The starting design was a nanobody of 119 residues, modelled against the CcgAII protein of Enterobacterales. Every structure here was predicted, and every verdict on binding was computed from those structures rather than measured.

Target sequence: MCEYHDYEIINKYRNIFSELSKTEQSRCGCVYEMYQRNLSTAIDGYLSELTQEDKRKVIQLARAEFDYISPEEITEAIRQNQEDGYCSHGLDPNCCPLGCGDI

Starting nanobody: QVQLVESGGGLVQAGGSLRLSCAASGITEILRYMGWYRQAPGKERELVAGIGRSGINKYYADSVKGRFTISRDNAKNTVYLQMNSLKPEDTAVYYCAATPALFIRFSYWGQGTQVTVSS

Here is the predicted structure of the unmutated complex.
């Protein structure tokens, strides 16, 4: 694996993930916690197309520059939040506009 | 108990600059997400800028892109908002906000600092 290949892959995906970030920010509006979750999910869509070696390198980029959280980590975070009394939208149950605190 | 304390607000002429700071105390772990909200009279509170734990992944409202810069110092649990090219429309109470957990809406809030931009 030559350094030109690694440089090209990292730059390619840095550009892709930067565009994903812009898109997800506009979709999530003022709900920052949903932006972070949705960005990680969008990044996952690109990881499946990579070889395991390239995938490892692109994951390092995603974690370092995009605060990437894996599907397994998302599942565990949601489970922990529910145990702690937060709704699945990451809101205080008493302030959730979707009525999560009514349950 | 976590406390967020804002500083750096004030009165400034249009075109001027201010730097807001917000220090978190009462917590030993690095906060997951930090951000700045603002609320102008008669308007709903809006997210101005947010920053992830890395200090690199940042969000800006469209109205402030290119003019405001968010940053954080994880060693001090402090978030900053550099506000340049200020406009009268930026007049608001600015609130620091933070959350310790993944995907939890901002749950720690400061009391706010007034920013007034005169024409």
């Amino acid at each position: 694996m030559c350094e030109y290949h690694d440089y090209e892959i990292i730059n390619k995906y840095r550009n892709i993930f930067s565009e994903l970030s812009k898109t997800e920010q506009s979709r999530c509006g003022c709900v920052y916690e949903m932006y972070q979750r949705n960005l990680s999910t969008a990044i996952d869509g690109y990881l499946s197309e990579l070889t395991q070696e390239d995938k490892r390198k692109v994951i390092q980029l995603a974690r370092a520059e995009f605060d990437y959280i894996s599907p397994e980590e998302i599942t565990e975070a949601i489970r922990q939040n529910q145990e702690d009394g937060y709704c699945s939208h990451g809101l205080d149950p008493n302030c959730c506009p979707l009525g999560c605190g009514d349950i | 108990q976590v406390q967020l304390v804002e500083s750096g607000g004030g009165l400034v002429q249009a075109g001027g600059s201010l730097r807001l700071s917000c220090a978190a105390s009462g917590i030993t772990e690095i906060l997951r997400y930090m951000g700045w909200y603002r609320q102008a009279p008669g308007k709903e509170r809006e997210l101005v800028a947010g920053i992830g734990r890395s200090g690199i992944n940042k969000y800006y409202a469209d109205s402030v892109k290119g003019r405001f810069t968010i940053s954080r110092d994880n060693a001090k649990n402090t978030v900053y908002l550099q506000m340049n090219s200020l406009k009268p429309e930026d007049t608001a109470v600015y609130y620091c906000a933070a959350t310790p957990a993944l995907f939890i809406r901002f749950s720690y809030w400061g009391q706010g600092t007034q920013v007034t931009v005169s024409s």

Residues are numbered sequentially along each chain, not by an antibody scheme. The nanobody met a largely helical surface, chiefly through two loops. In CDR2, Asn57 hydrogen-bonded to the target's Tyr35 and Gln36, while Tyr59 lay against its Gln25 and Tyr32. In CDR3, Leu102 and Phe103 covered a nonpolar patch around target Ile69 and Ala77. The binder's Tyr33, Leu47 and Phe106 also gathered around target Tyr32.

## Trial 1: G50D

The predicted interaction of the G50D variant lost strength against the starting design, which remained the incumbent, or best design so far. Gly50 in CDR2 had only grazed target Tyr32, and the variant could not be placed reliably on the target. A charged side chain may have been hard to accommodate beside that ring.

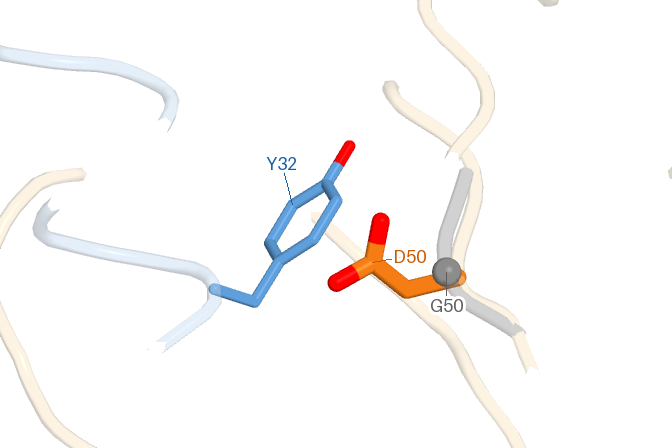
G50D beside target Tyr32, with the variant laid onto the earlier pose, the old residue in gray, the new in orange and the target's in blue. Throughout, dashed lines are the polar contacts of just the one model drawn; only those that persist from model to model count as bonds in the text.

## Trial 2: T99Q

With T99Q present, the binder's hold was predicted to tighten. Thr99 in CDR3 had made no consistent contact, whereas Gln99 hydrogen-bonded to target Gln36, probably because the longer side chain could span the gap. Binder Pro100 also settled against target Tyr86, although Gly52 lost its backbone hydrogen bond to target Tyr32. The substitution was carried forward.

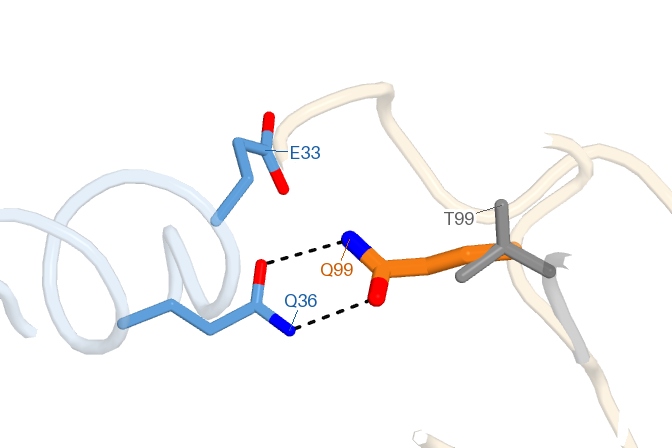
T99Q with target Glu33 and Gln36.

## Trial 3: R105P and F106Y

R105P and F106Y together rendered the modelled binder far less potent at binding than the incumbent, and both were dropped. In CDR3, Arg105 had brushed target Glu33, and Phe106 had rested on target Tyr32. The variant had no dependable placement. Proline restricts the backbone and tyrosine adds a hydroxyl that is costly to bury, but neither could be singled out as the cause.

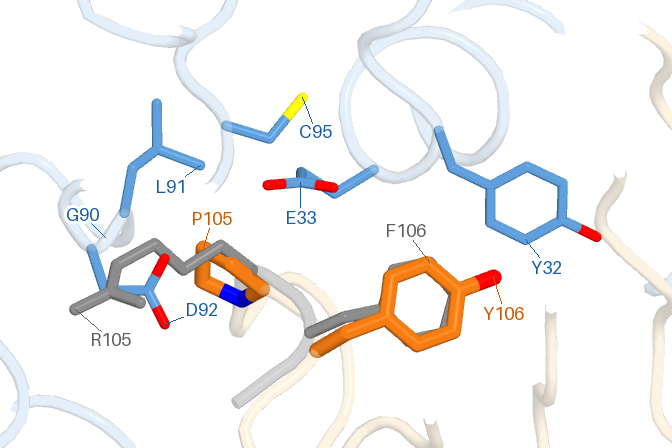
R105P and F106Y among target residues including Tyr32, Glu33 and Gly90.

## Trial 4: G52N and L102V

As for G52N with L102V, the prediction was much looser binding, so the incumbent stayed. Gly52 in CDR2 had lightly touched target Tyr32 and Asp67. Leu102 in CDR3 had lain against target Ile69 and Ala77, its backbone bonded to target Asn81. The variant's position was too uncertain to supply new contacts. Crowding by asparagine and the shorter reach of valine were both possible explanations.

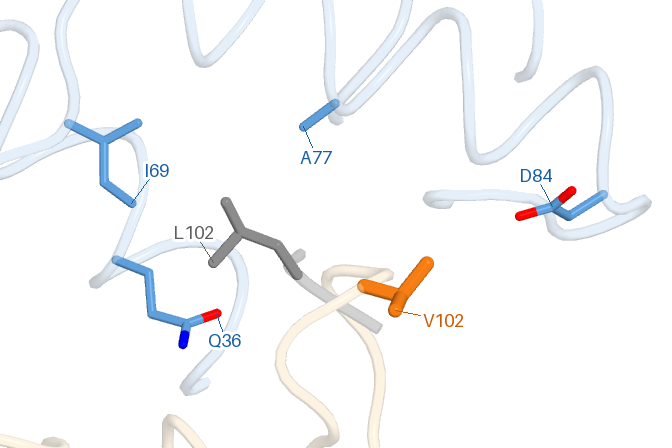
L102V, laid onto the earlier pose, with target Gln36, Ile69, Ala77 and Asp84.

## Trial 5: Y33P

The modelled interaction gained strength with Y33P, and this variant became the incumbent. Tyr33 in CDR1 had pressed against target Tyr32, Gln36 and Asp67, whereas proline only skimmed the first two, so local packing did not explain the gain.

Elsewhere, binder Arg53 and Ser54 gained hydrogen bonds to the backbones of target Arg63 and Ala64, respectively, and Tyr59 reached target Cys28. Ser54 gave up its backbone bond to target Asp67, and binder Pro100 and Ala101 left target Tyr86. Removing the bulky ring may have let CDR2 seat more favorably.

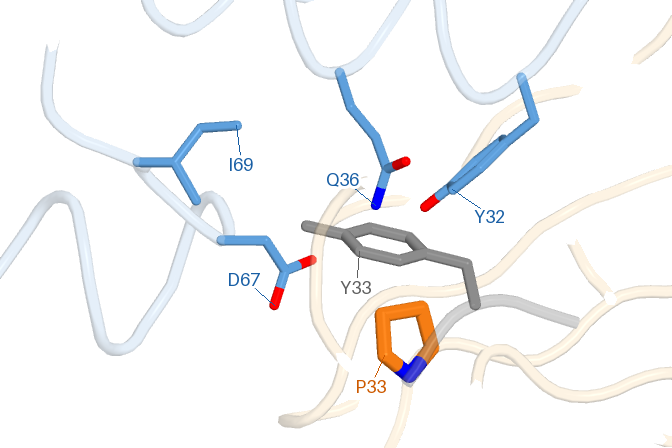
Y33P with target Tyr32, Gln36, Asp67 and Ile69.

## Trial 6: K58L and F103M

Once K58L and F103M were present, the computed hold tightened, and both were kept. Position 58 in CDR2 made the same backbone hydrogen bond to target Gln25 as before. In CDR3, Phe103 had contacted target Glu33, Arg37, Ile69 and Ala77. Met103 kept all but Glu33, added target Gln36, Ile74 and Ile78, and made backbone hydrogen bonds to target Gln36 and Asn81.

Nearby, binder Ile104 reached target Gln80, and the backbone of Arg105 bonded to target Asn81. Flexible methionine plausibly fitted between the helices better than a rigid ring, although this trial alone could not divide the credit.

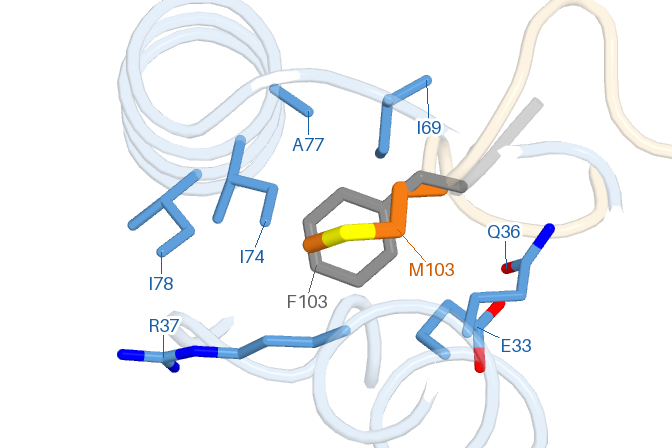
F103M among target residues including Gln36, Arg37, Ile69, Ile74, Ala77 and Ile78.

## Trial 7: I104R

I104R made the design a weaker predicted binder than the incumbent and was not kept. Ile104 in CDR3 had leaned on target Ala77 and Gln80. Arginine preserved that packing and added hydrogen bonds to target Gln80 and Asn81 and a salt bridge to Asp84. These contacts did not account for the loss. In general, a new polar pair may fail to repay the cost of stripping water from its partners.

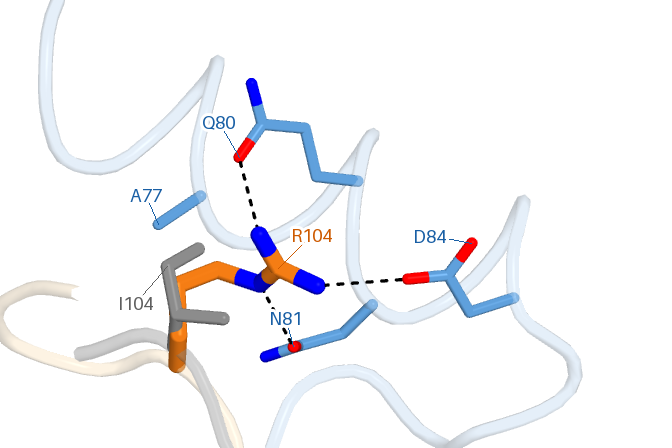
I104R with target Ala77, Gln80, Asn81 and Asp84.

## Trial 8: P33I and I104R

For P33I combined with I104R, modelled binding was far looser, and neither was retained. Ile33 rested against target Tyr32 and Asp67, making firmer contact than proline had. Arg104 lost isoleucine's packing with target Ala77 and Gln80 and merely brushed target Glu33.

Binder Arg32 gained a salt bridge to target Asp67, while Arg53 lost both its salt bridge and its backbone bond there. Binder Gln99 also lost its bond to target Gln36. Since the decline exceeded that of I104R alone, Ile33 probably added a cost in this setting.

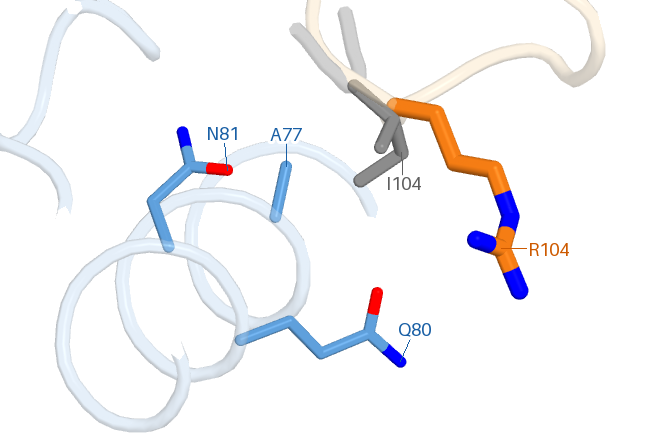
I104R with target Ala77, Gln80 and Asn81.

## Trial 9: G52Q and L102F

The variant carrying G52Q and L102F lost a great deal of predicted strength, leaving the incumbent in place. Where Gly52 had made only glancing contact, Gln52 lay against target Glu65 and Asp67 and bonded to the Glu65 backbone. Leu102 had contacted target Asp67 and Ile69, but Phe102 found no lasting partner. Binder Arg53 again lost its bonds to target Asp67, and Asn57 its packing with target Tyr35. Either enlargement might have disturbed the fit.

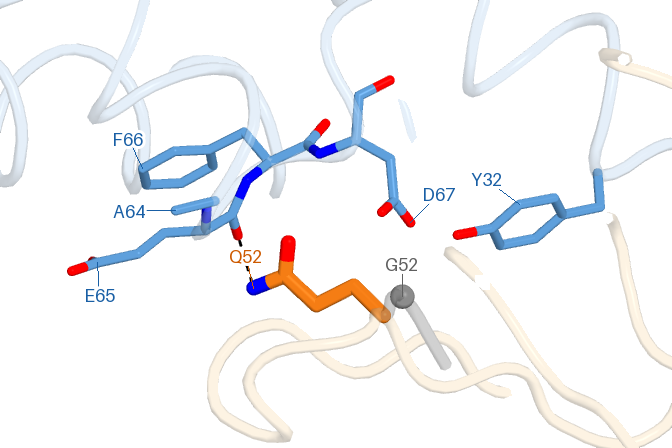
G52Q with target Tyr32 and the stretch from Ala64 to Asp67.

## Trial 10: S54A

With S54A in place, the binder's hold was expected to stay about the same, and the incumbent kept serine. Ser54 in CDR2 had hydrogen-bonded to the backbone of target Ala64, which alanine, lacking a hydroxyl, only grazed. The bond may have been worth little, or its loss may have been offset by a new salt bridge between binder Arg105 and target Asp84.

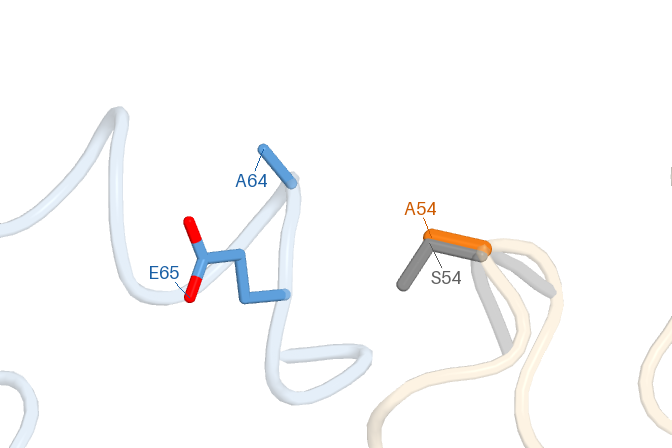
S54A with target Ala64 and Glu65.

## Trial 11: L58K

L58K left the binder about as potent in predicted binding as the incumbent, which retained leucine. Both residues bonded to target Gln25 through the backbone, a contact that required neither side chain. This reversion also separated the substitutions of trial 6: since restoring lysine made little difference, F103M was the likely source of that gain.

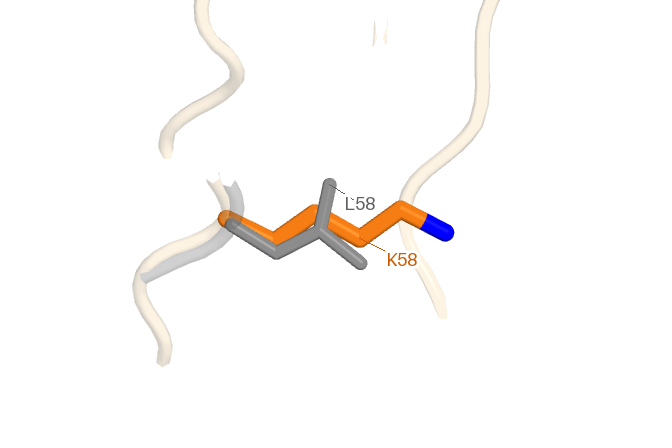
L58K, with no target residue close enough to be drawn.

## Trial 12: Q99R and I104R

In the case of Q99R with I104R, computed binding was much looser, and the pair was discarded. Gln99 had hydrogen-bonded to target Glu33 and Gln36, and Ile104 had sat against target Ala77 and Gln80. No trustworthy arrangement emerged for the variant. The result was poorer than with I104R alone, suggesting that arginine fitted badly at position 99 despite the acidic target residue nearby.

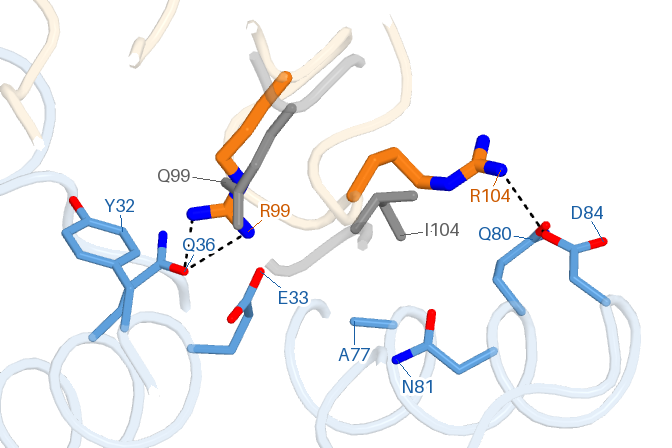
Q99R and I104R among target residues including Glu33, Gln36, Ala77 and Gln80.

## Trial 13: M103Y

The interaction made by the M103Y variant lost predicted strength, so methionine stayed. Tyr103 covered much of the same patch and added target Glu33, but lost target Ile78 and the backbone hydrogen bonds to target Gln36 and Asn81. Phenylalanine had lacked these too, supporting the inference that an aromatic ring kept this part of CDR3 from seating fully.

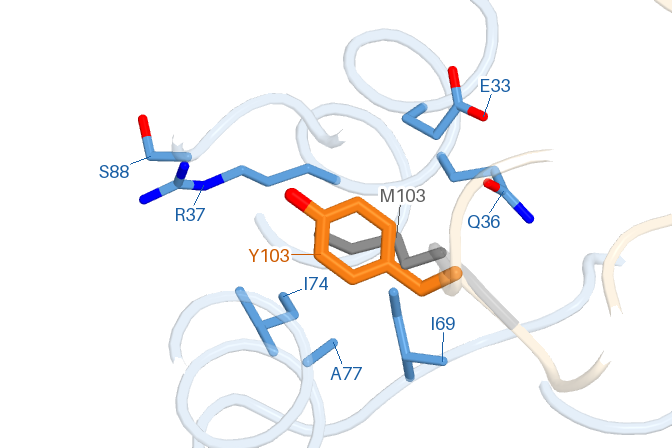
M103Y among target residues including Glu33, Gln36, Arg37, Ile69, Ile74 and Ala77.

## Trial 14: Y59S

Given Y59S, the modelled hold loosened greatly, and the substitution was rejected. Tyr59 in CDR2 had spread across target Gln25, Cys28, Tyr32 and Tyr35, while serine reached only Tyr32. Binder Gly52 and Asn57 gained backbone bonds to that target residue, but these apparently could not replace the broad surface of the ring.

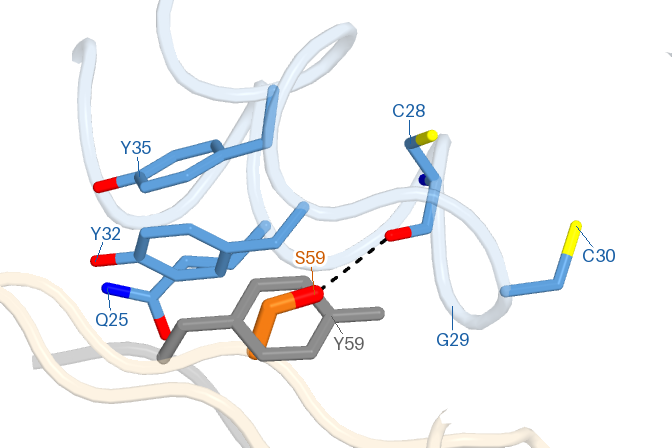
Y59S among target residues including Gln25, Cys28, Tyr32 and Tyr35.

## Trial 15: L102I

L102I produced a binder of roughly equal predicted potency, and the incumbent was unchanged. Isoleucine met target Asp67 and Ile69 just as leucine had, and binder Arg105 gained contact with target Asp84. This CDR3 site seemed to tolerate different branching when size and nonpolar character were preserved.

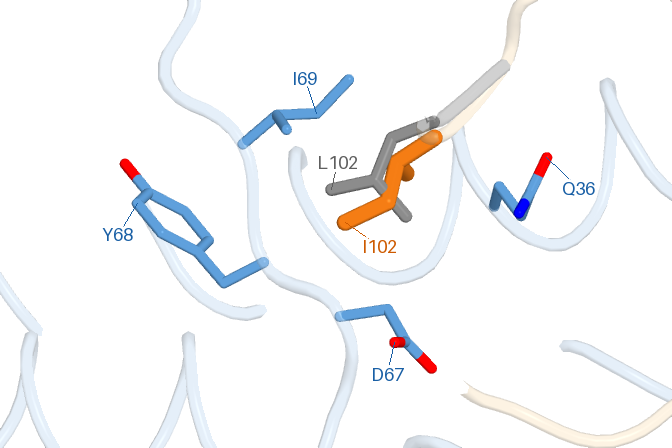
L102I with target Gln36, Asp67, Tyr68 and Ile69.

## Trial 16: L58W

As for L58W, the variant was predicted to bind more loosely and was set aside. Leu58 had offered a backbone bond to target Gln25, whereas tryptophan lay against target Cys30, Tyr32 and Tyr35, and the binder shifted. Despite some new contacts, binder Leu47 left target Tyr32, Arg53 lost its salt bridge to target Asp67, and Ser54 moved its bond from the backbone of target Ala64 to that of Glu65. The large ring may have won its contacts at the expense of the overall fit.

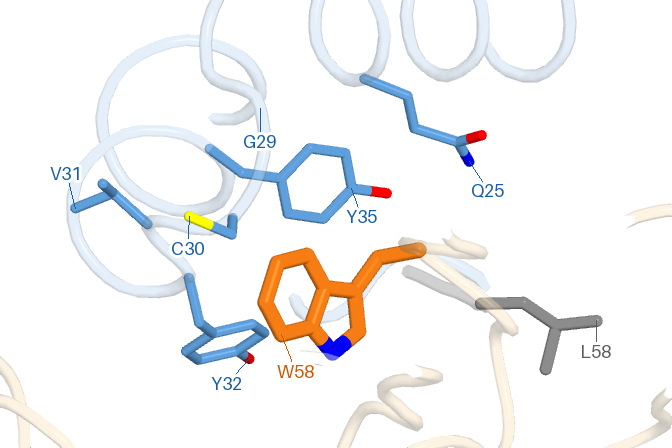
L58W among target residues including Gln25, Cys30, Tyr32 and Tyr35.

## The final design and the target's preferences

The best design was the one from trial 6, carrying Y33P, K58L, T99Q and F103M. It was predicted to bind far better than the starting nanobody, and its interface was modelled with confidence.

Final nanobody: QVQLVESGGGLVQAGGSLRLSCAASGITEILRPMGWYRQAPGKERELVAGIGRSGINLYYADSVKGRFTISRDNAKNTVYLQMNSLKPEDTAVYYCAAQPALMIRFSYWGQGTQVTVSS

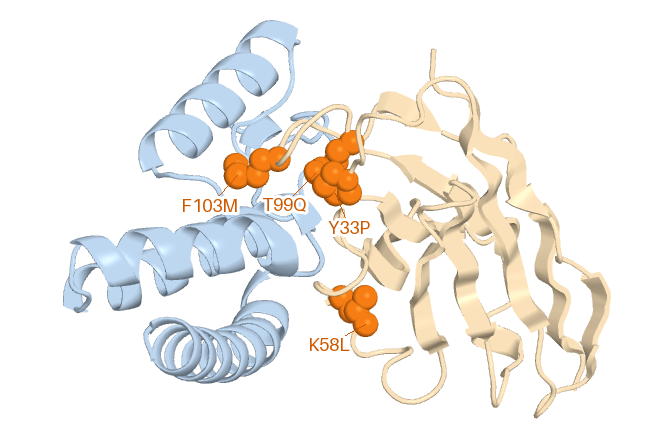
The final complex, with the target pale blue, the binder pale orange and the side chains that differ from the start as orange spheres.

In CDR2, the predictions favored a broad aromatic side chain at binder position 59, covering the target from Gln25 to Tyr35. Beside it, binder Arg53 paired with target Asp67 and Asn57 bonded to target Tyr35 and Asp67, although neither was tested by substitution. In CDR3, the predictions favored glutamine at 99 to reach target Glu33 and Gln36, leucine or isoleucine at 102, flexible methionine at 103 for the patch around target Ile69, Ile74 and Ile78, and isoleucine over arginine at 104. Compact proline suited binder position 33, while 54 accepted serine or alanine and 58 accepted leucine or lysine.

The models argued against aspartate at binder position 50, tryptophan at 58, serine at 59 and aromatic rings at 103. Larger residues at 52, arginine at 99, valine or phenylalanine at 102, and the changes at 105 and 106 were tried only in pairs, so the case against each was less certain. Added contacts were not enough in themselves, and the predictions favored side chains that reached the target while leaving both loops well seated.